A nanobody against a RelE/ParE family toxin, edit by edit

A tyrosine on one of the target's helices sat in the middle of this binding site, touched by all three of the nanobody's binding loops (CDRs). The target was a RelE/ParE family toxin from a type II toxin-antitoxin system. All structures and outcomes described here were computed from models of the interface, not measured.

Target sequence: MAELNFHPSIYQEVQEAYSWYEQQAAGLGEVFIGELEAACESIRSLPETWPKFGKRTRRFLLTKFPYAVVYTPSTSTCHVVAVELNRFAVASKPGSFPRDQVD

Starting nanobody: EVQLVESGGGVVQPGRSLRLSCAASGFTFRGYIMHWVRQAPGKGLEWIGNILGNVIKDYNPSLKSLVTISRDDSTNTLYLQMNSLRAEDTAIYYCAREPYGTYSTDVNDFDSWGKGTLVTVSS

In silico complex, binder last:
Amino acid sequence: MAELNFHPSIYQEVQEAYSWYEQQAAGLGEVFIGELEAACESIRSLPETWPKFGKRTRRFLLTKFPYAVVYTPSTSTCHVVAVELNRFAVASKPGSFPRDQVD
Amino acid sequence: EVQLVESGGGVVQPGRSLRLSCAASGFTFRGYIMHWVRQAPGKGLEWIGNILGNVIKDYNPSLKSLVTISRDDSTNTLYLQMNSLRAEDTAIYYCAREPYGTYSTDVNDFDSWGKGTLVTVSS
Repeated sequence: MAELNFHPSIYQEVQEAYSWYEQQAAGLGEVFIGELEAACESIRSLPETWPKFGKRTRRFLLTKFPYAVVYTPSTSTCHVVAVELNRFAVASKPGSFPRDQVD
Repeated sequence: EVQLVESGGGVVQPGRSLRLSCAASGFTFRGYIMHWVRQAPGKGLEWIGNILGNVIKDYNPSLKSLVTISRDDSTNTLYLQMNSLRAEDTAIYYCAREPYGTYSTDVNDFDSWGKGTLVTVSS
């Protein structure tokens, strides 16, 4: 299994999403964190399986939430560089986090 | 009231392993970044690492090979697993909470602290 390293910005990205979903319904942020954790375990287990996203990145799409985990695999480590809204899914999901829309 | 209570400290022989616990209450545990910090006799506070959820973690590079942080949200408990303990690991170990919506490894930025648990590594 690969090791995961997290860019420092991930902490705030995850806390912003958690807070948004908790404001929509109590406990929904807990579900978000749980699905994110499962996504990270899938990436750690099979780092080369998930779809390529950019030149050196891959993207794991969450099932229940319009978010993606963007990471760069390397020899023994995956560098998680973003936990971000998947623009293709934003309009179809209740309680979607409108992060890109607040700018 | 936010409370953090460390336990699991004691006297342990060099080369052994030890798991410390931190019981959390009075806040929504899973949403906060939690930290472990230690203070060796006569020395300053040394940041050990942090955790958000169960998988988003970072460690002091000098301690990364010796420690593992985990949490159990069903019991609101934070853990510090320490392996291959050495005499220089003798310290008071604290758990701490970071204010929501911030990110820091500076111990001066943490807003809630436990009283600590003493670990003595001695023959």

Numbering runs sequentially along each chain, not by an antibody scheme. That central tyrosine, target Y11, was surrounded by binder I33, N50, L52, I56, D58 and Y103. One helical turn along, target Q15 met binder G31, Y100 and G101, among others. A second helix presented target E30, I33, E37 and C40 to CDR1 and CDR2. Both chains had an isoleucine at position 33. Every edit below was made in the binder, and each variant was built on and compared with the current lead, the best design up to that point.

With G53→Y + G101→L, predicted affinity rose. In CDR2, glycine 53 had only grazed target I33 and E37, whereas the tyrosine lay against target V14, Y18 and I33, a largely hydrophobic patch spanning the two helices. In CDR3, position 101 traded a backbone hydrogen bond to target Q15 for packing against it. Binder R30 lost its contact with target I33 and its salt bridge to E37, and binder L52 left target V14. This variant alone could not divide the credit between the edits. Both were carried forward.

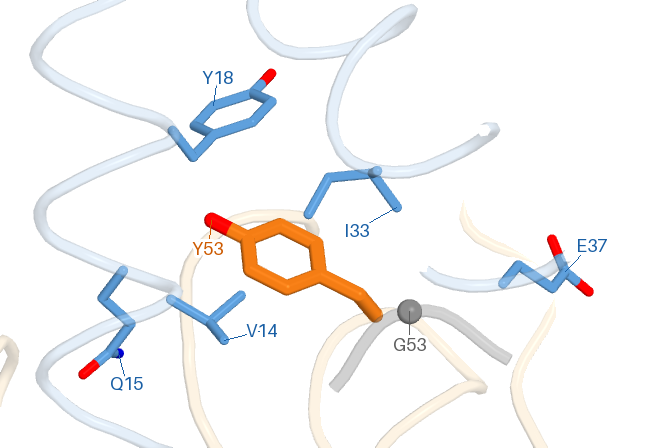
G53→Y is shown with the old side chain in gray, the new one in orange, and target V14, Q15, Y18, I33 and E37 in blue. Dashes in these pictures mark polar contacts in a single prediction; the text goes by what most predictions agree on, which may be fewer bonds.

The reversal Y53→G was predicted to be severely damaging. The packing on target V14, Y18 and I33 gave way to glancing contacts, and the return of the salt bridge from binder R30 to target E37 did not compensate. Because binder L101 stayed in place, this variant isolated the side chain at 53, which probably helped by covering nonpolar surface that glycine left bare.

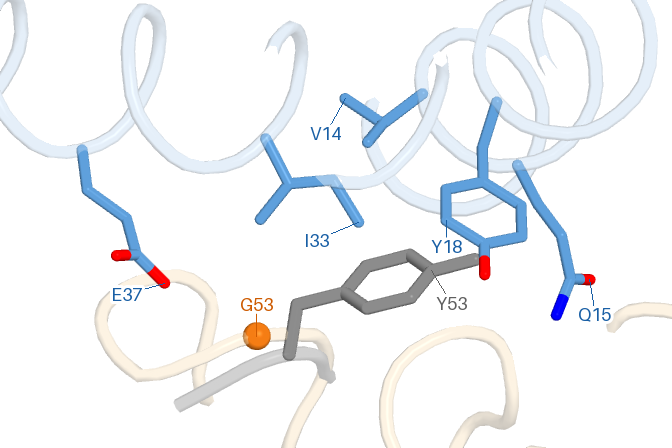
Y53→G is shown beside target V14, Q15, Y18, I33 and E37.

Y53→F raised predicted affinity. Phenylalanine kept the same three target partners, V14, Y18 and I33, while binder L52 regained target V14 and binder L101 reached target E16. The two rings differ only by a hydroxyl, so this hydrophobic patch seemed to prefer having no polar group to accommodate. The F53 variant became the current lead.

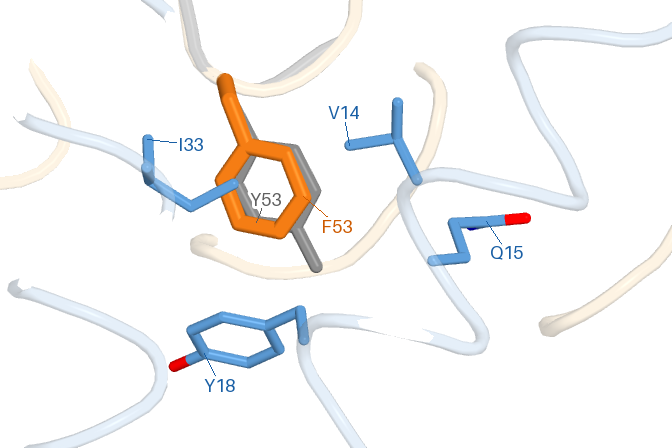
Y53→F is shown among target V14, Q15, Y18 and I33.

L101→Y left predicted affinity about the same. Leucine had rested against target Q15 and E16, while tyrosine only brushed those two and S19. The salt bridge from binder framework residue K64 to target E3 also disappeared. Apparently neither that bridge nor close packing on this polar stretch counted for much. The current lead kept L101.

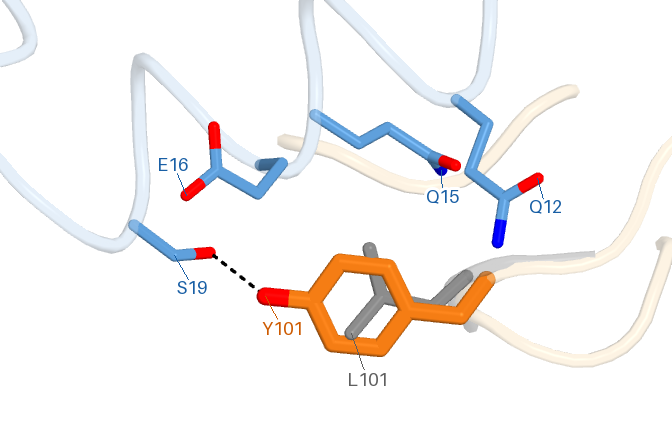
L101→Y is shown near target Q12, Q15, E16 and S19.

V55→W was predicted to be advantageous. In the current lead, this CDR2 valine had contacted only target E37. Tryptophan spread across target F6, I33, L36, E37 and C40 and formed a hydrogen bond to E37. An indole offers a broad nonpolar face and an NH donor, a plausible match for a hydrophobic surface with an acid at its edge. Elsewhere, binder L101 gained a backbone hydrogen bond to target Q12, and binder K64 lost a hydrogen bond to target N5. W55 joined F53 and L101 in the current lead.

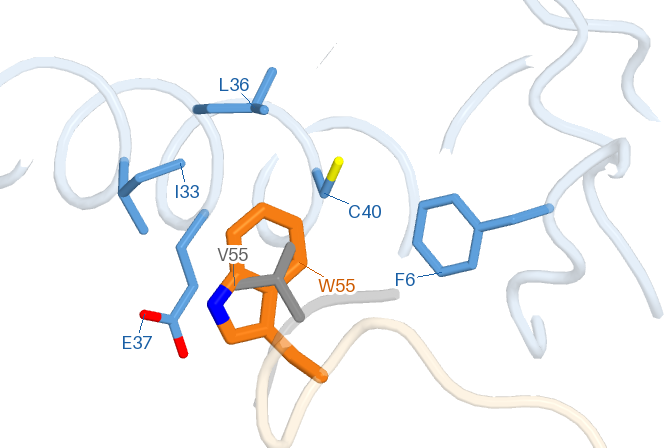
V55→W is shown with target F6, I33, L36, E37 and C40.

Y100→F was predicted to be tolerated, with no clear gain or loss. The CDR3 ring still lay on target Q15 and S19, but without its hydroxyl it gave up the hydrogen bond to the Q15 backbone. That bond appeared to add little, perhaps because water could serve as an alternative partner. Y100 was retained.

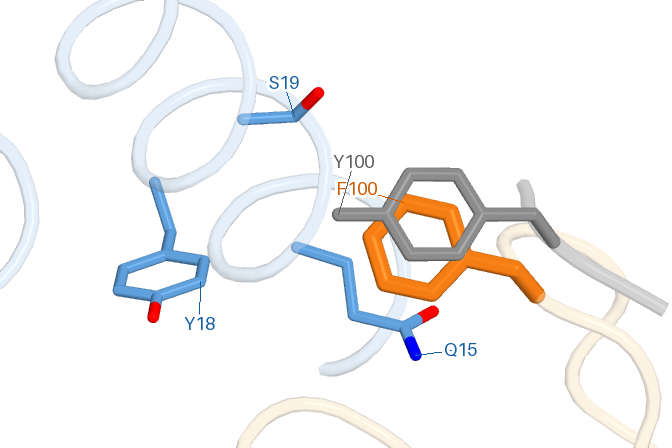
Y100→F is shown next to target Q15, Y18 and S19.

With G31→E, predicted affinity fell steeply. This CDR1 position kept its backbone hydrogen bond to target Q15, and the new side chain pressed against target Y18. However, binder F53 lost Y18, and binder Y100 lost its bond to the target Q15 backbone. The likely trouble was crowding, with a charged side chain taking over a surface that had suited an aromatic ring.

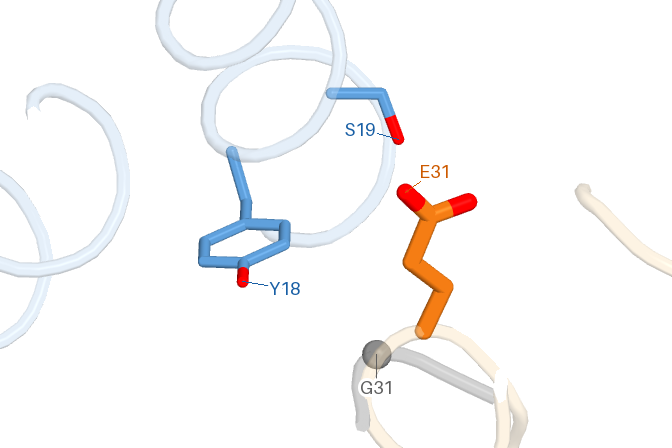
G31→E is shown alongside target Y18 and S19.

The pair W55→V + Y100→L was predicted to be damaging. Valine reached only target E37, giving up the tryptophan's wide coverage and its hydrogen bond. Leucine at 100 scarcely met target Q15, where tyrosine had covered both Q15 and S19. The earlier comparison of valine with tryptophan suggested that position 55 explained at least part of the fall, but the share due to position 100 remained unknown.

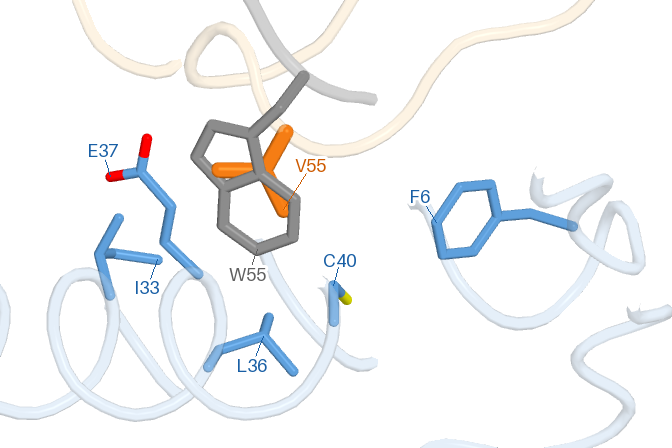
W55→V is shown with target F6, I33, L36, E37 and C40.

F53→W lowered predicted affinity sharply. The variant could not be placed reliably on the target, so there were no trustworthy new contacts to explain the result. The larger ring may simply have outgrown the space that phenylalanine occupied between target V14, Y18 and I33.

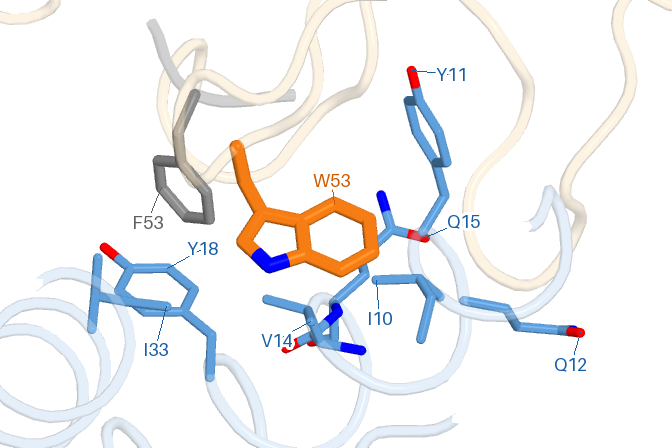
F53→W is laid onto the earlier design's pose, near target residues including Y11, V14, Q15, Y18 and I33.

Predicted affinity fell with F53→I. Isoleucine held on to target I33 but missed V14 and Y18. Binder W55 also shifted, leaving target F6, L36 and its hydrogen bond to E37 for contacts with target L4, E41 and R44. Hydrophobicity alone seemed insufficient at 53: a shorter, branched side chain did not bridge the helices as the flat ring had.

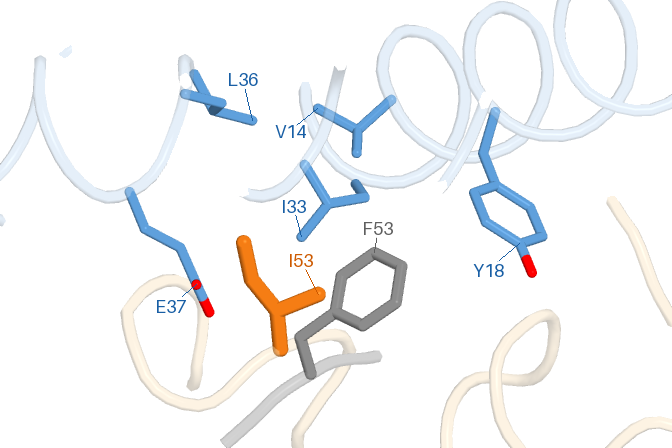
F53→I is shown among target V14, Y18, I33, L36 and E37.

L52→M + Y100→N was predicted to be highly damaging. Methionine in CDR2 touched the same target residues as leucine, Y11 and V14. Asparagine at 100 made only faint contact with target Q15 and none with S19, and neighbouring binder L101 lost target Q12 and E16. The visible losses lay in CDR3, but an unchanged set of partners can hide a poorer fit, so neither edit could be singled out.

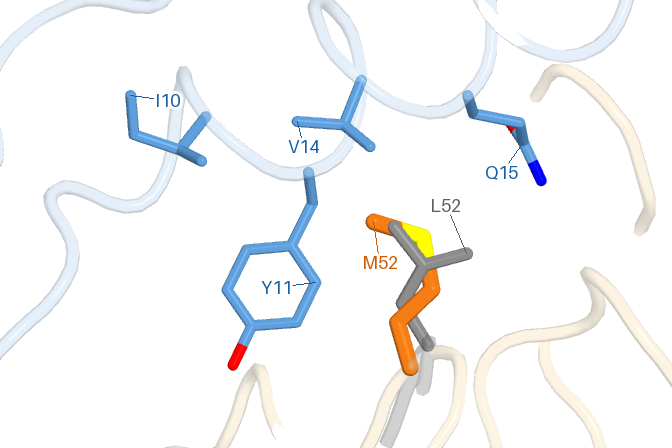
L52→M is shown beside target I10, Y11, V14 and Q15.

W55→Y brought a large fall in predicted affinity. No dependable bound arrangement emerged, so contacts could not account for it. One possibility was that tyrosine, with a smaller ring and a differently placed donor, could not both cover the surface around target F6 and L36 and bond to E37.

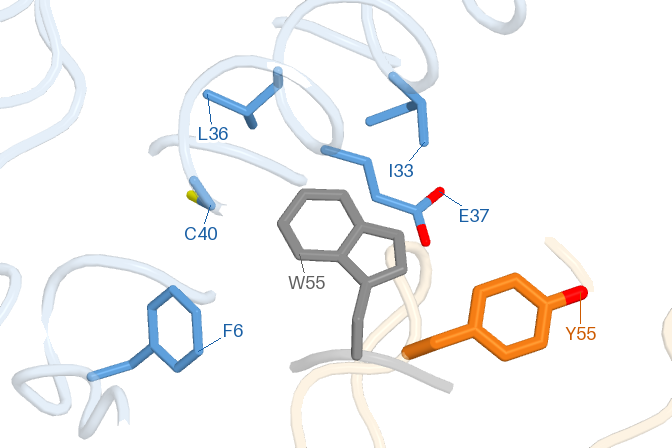
W55→Y is laid onto the earlier design's pose, with target F6, I33, L36, E37 and C40.

For F53→G + Y100→L, predicted affinity fell a long way. Glycine made no consistent contact with the target, and leucine only skimmed target Q15 and S19. Binder W55 lost its hydrogen bond to target E37, and new contacts, including a hydrogen bond from binder T28 to target Y18, did not make up the difference. Removing the ring at 53 had already been very costly by itself, so this result said little about leucine at 100.

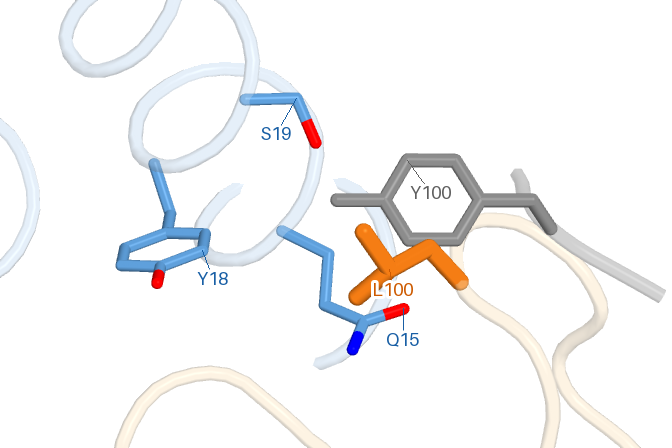
Y100→L is shown next to target Q15, Y18 and S19.

I33→L + N50→S was predicted to be strongly damaging. Both binder positions bordered target Y11. Leucine still touched that tyrosine but lost the isoleucine's contact with target Q15, while the shorter serine gave up asparagine's hydrogen bond and close packing with Y11. Farther off, binder W55 and L101 lost hydrogen bonds to target E37 and Q12, respectively. Together the edits may have loosened the seating of the whole nanobody, though their separate effects were unresolved.

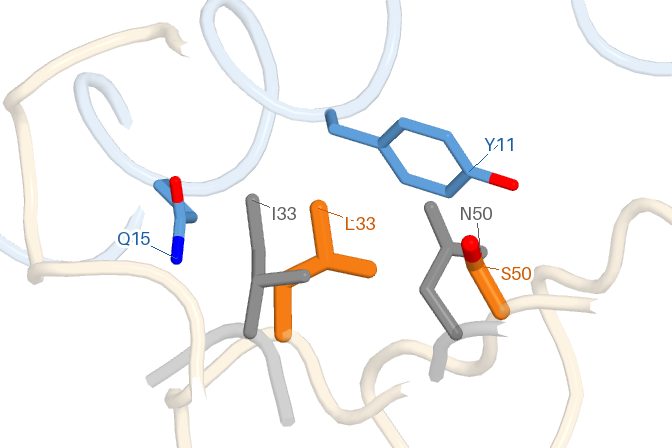
Binder edits I33→L + N50→S are shown with target Y11 and Q15.

With I56→Y, predicted affinity fell heavily. The CDR2 isoleucine had nestled among target F6, Y11 and V14, and tyrosine kept the first two but lost V14. The salt bridge from binder K64 to target E3 also went, although its loss had been tolerated before. These modest changes did not fully explain so large a fall. A long, polar-tipped ring may have fitted poorly in a compact nonpolar space.

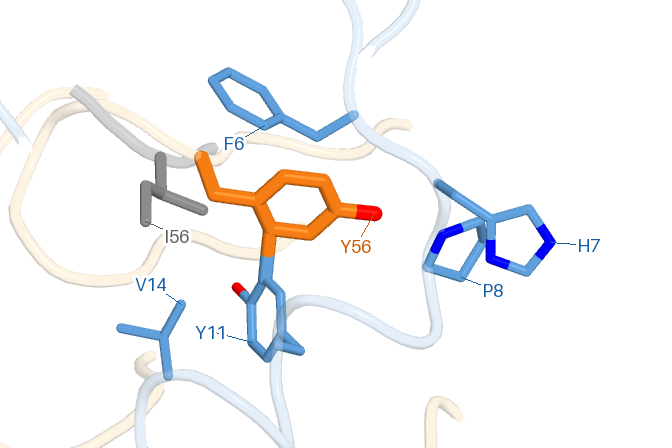
I56→Y is shown among target F6, H7, P8, Y11 and V14.

N50→M was predicted to be damaging. Methionine preserved the packing against target Y11 but not the hydrogen bond. The backbone bond from binder D58 to the same tyrosine vanished too, as did the bonds from binder W55 to target E37 and from binder L101 to target Q12. This single edit suggested that Y11 needed a well-placed polar partner as well as nonpolar neighbours.

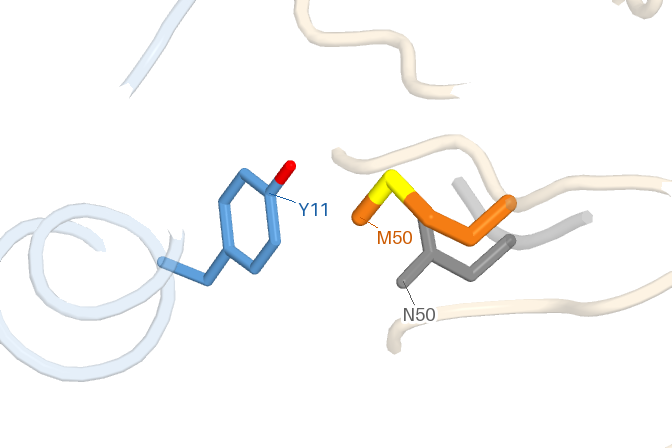
N50→M is shown beside target Y11.

L101→A left predicted affinity essentially level. Alanine kept the backbone hydrogen bond to target Q15 but shed the bond to Q12 and the packing on Q15 and E16, while binder K57 gained a backbone bond to target Y11. With alanine, leucine and tyrosine all faring alike, side-chain size seemed unimportant here. The current lead again kept L101.

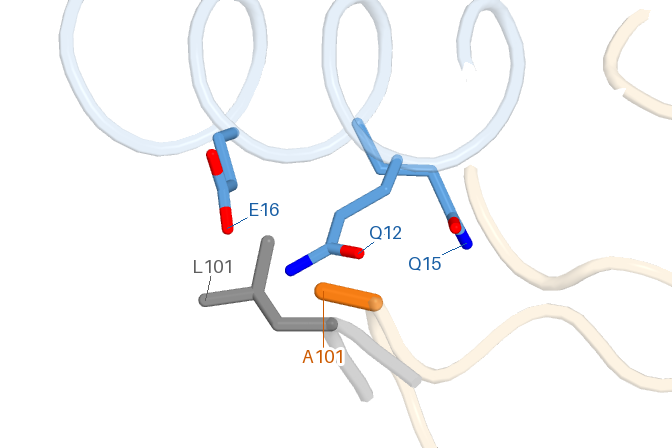
L101→A is shown near target Q12, Q15 and E16.

F53→V lowered predicted affinity. Where phenylalanine had spanned target V14, Y18 and I33, valine only just reached I33, and binder I56 lost target V14 as well. Like isoleucine, valine appeared too short to fill the space between the helices.

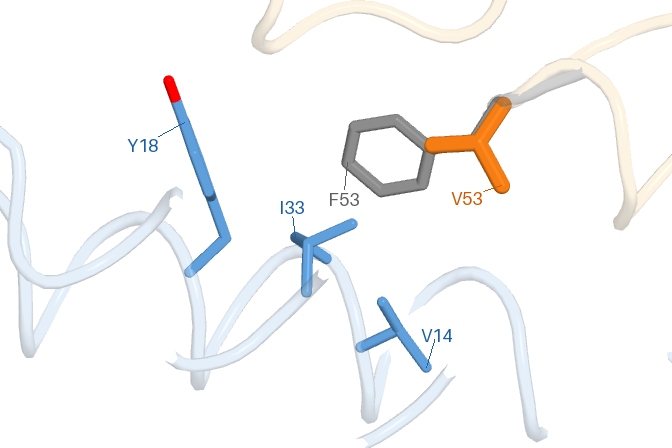
F53→V is shown with target V14, Y18 and I33.

The best design overall therefore carried G53→F + V55→W + G101→L. Its predicted affinity was far higher than that of the starting nanobody, and its interface was modelled with confidence.

Final nanobody: EVQLVESGGGVVQPGRSLRLSCAASGFTFRGYIMHWVRQAPGKGLEWIGNILFNWIKDYNPSLKSLVTISRDDSTNTLYLQMNSLRAEDTAIYYCAREPYLTYSTDVNDFDSWGKGTLVTVSS

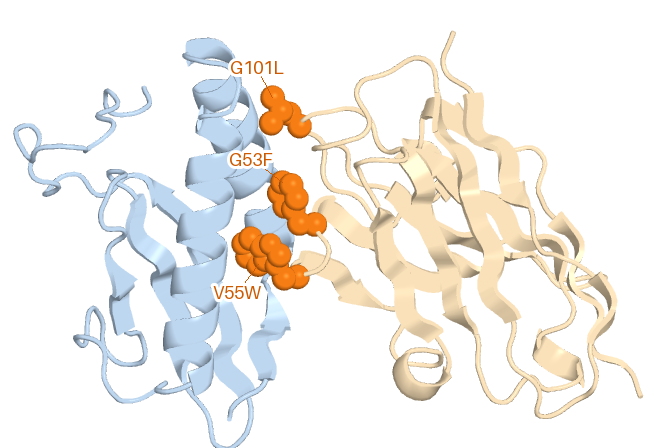
The whole final complex is shown with the target in pale blue, the binder in pale orange, and the side chains that differ from the start as orange spheres.

Against this target, the predictions favored two differently sized aromatic residues in CDR2. Binder position 53 did best with phenylalanine across target V14, Y18 and I33. Tyrosine, isoleucine and valine did less well, and glycine and tryptophan much less well. Position 55 did best with tryptophan, covering target F6, I33, L36 and C40 while bonding to E37, and neither valine nor tyrosine could stand in for it.

Around target Y11, the predictions favored keeping a hydrogen-bonding asparagine at binder position 50 and a compact isoleucine at 56. Binder I33 and L52 also looked prudent to keep, although each was changed only as part of a pair. Near target Q15 and Y18, glycine at binder position 31 was strongly preferred to glutamate. CDR3 allowed more freedom: tyrosine or phenylalanine served at 100, where nonaromatic residues appeared only in losing pairs, and position 101 accepted small and large side chains alike. The changes to avoid were those predicted to empty or overfill the space between the helices, crowd target Y18, or strip target Y11 of its hydrogen bonds.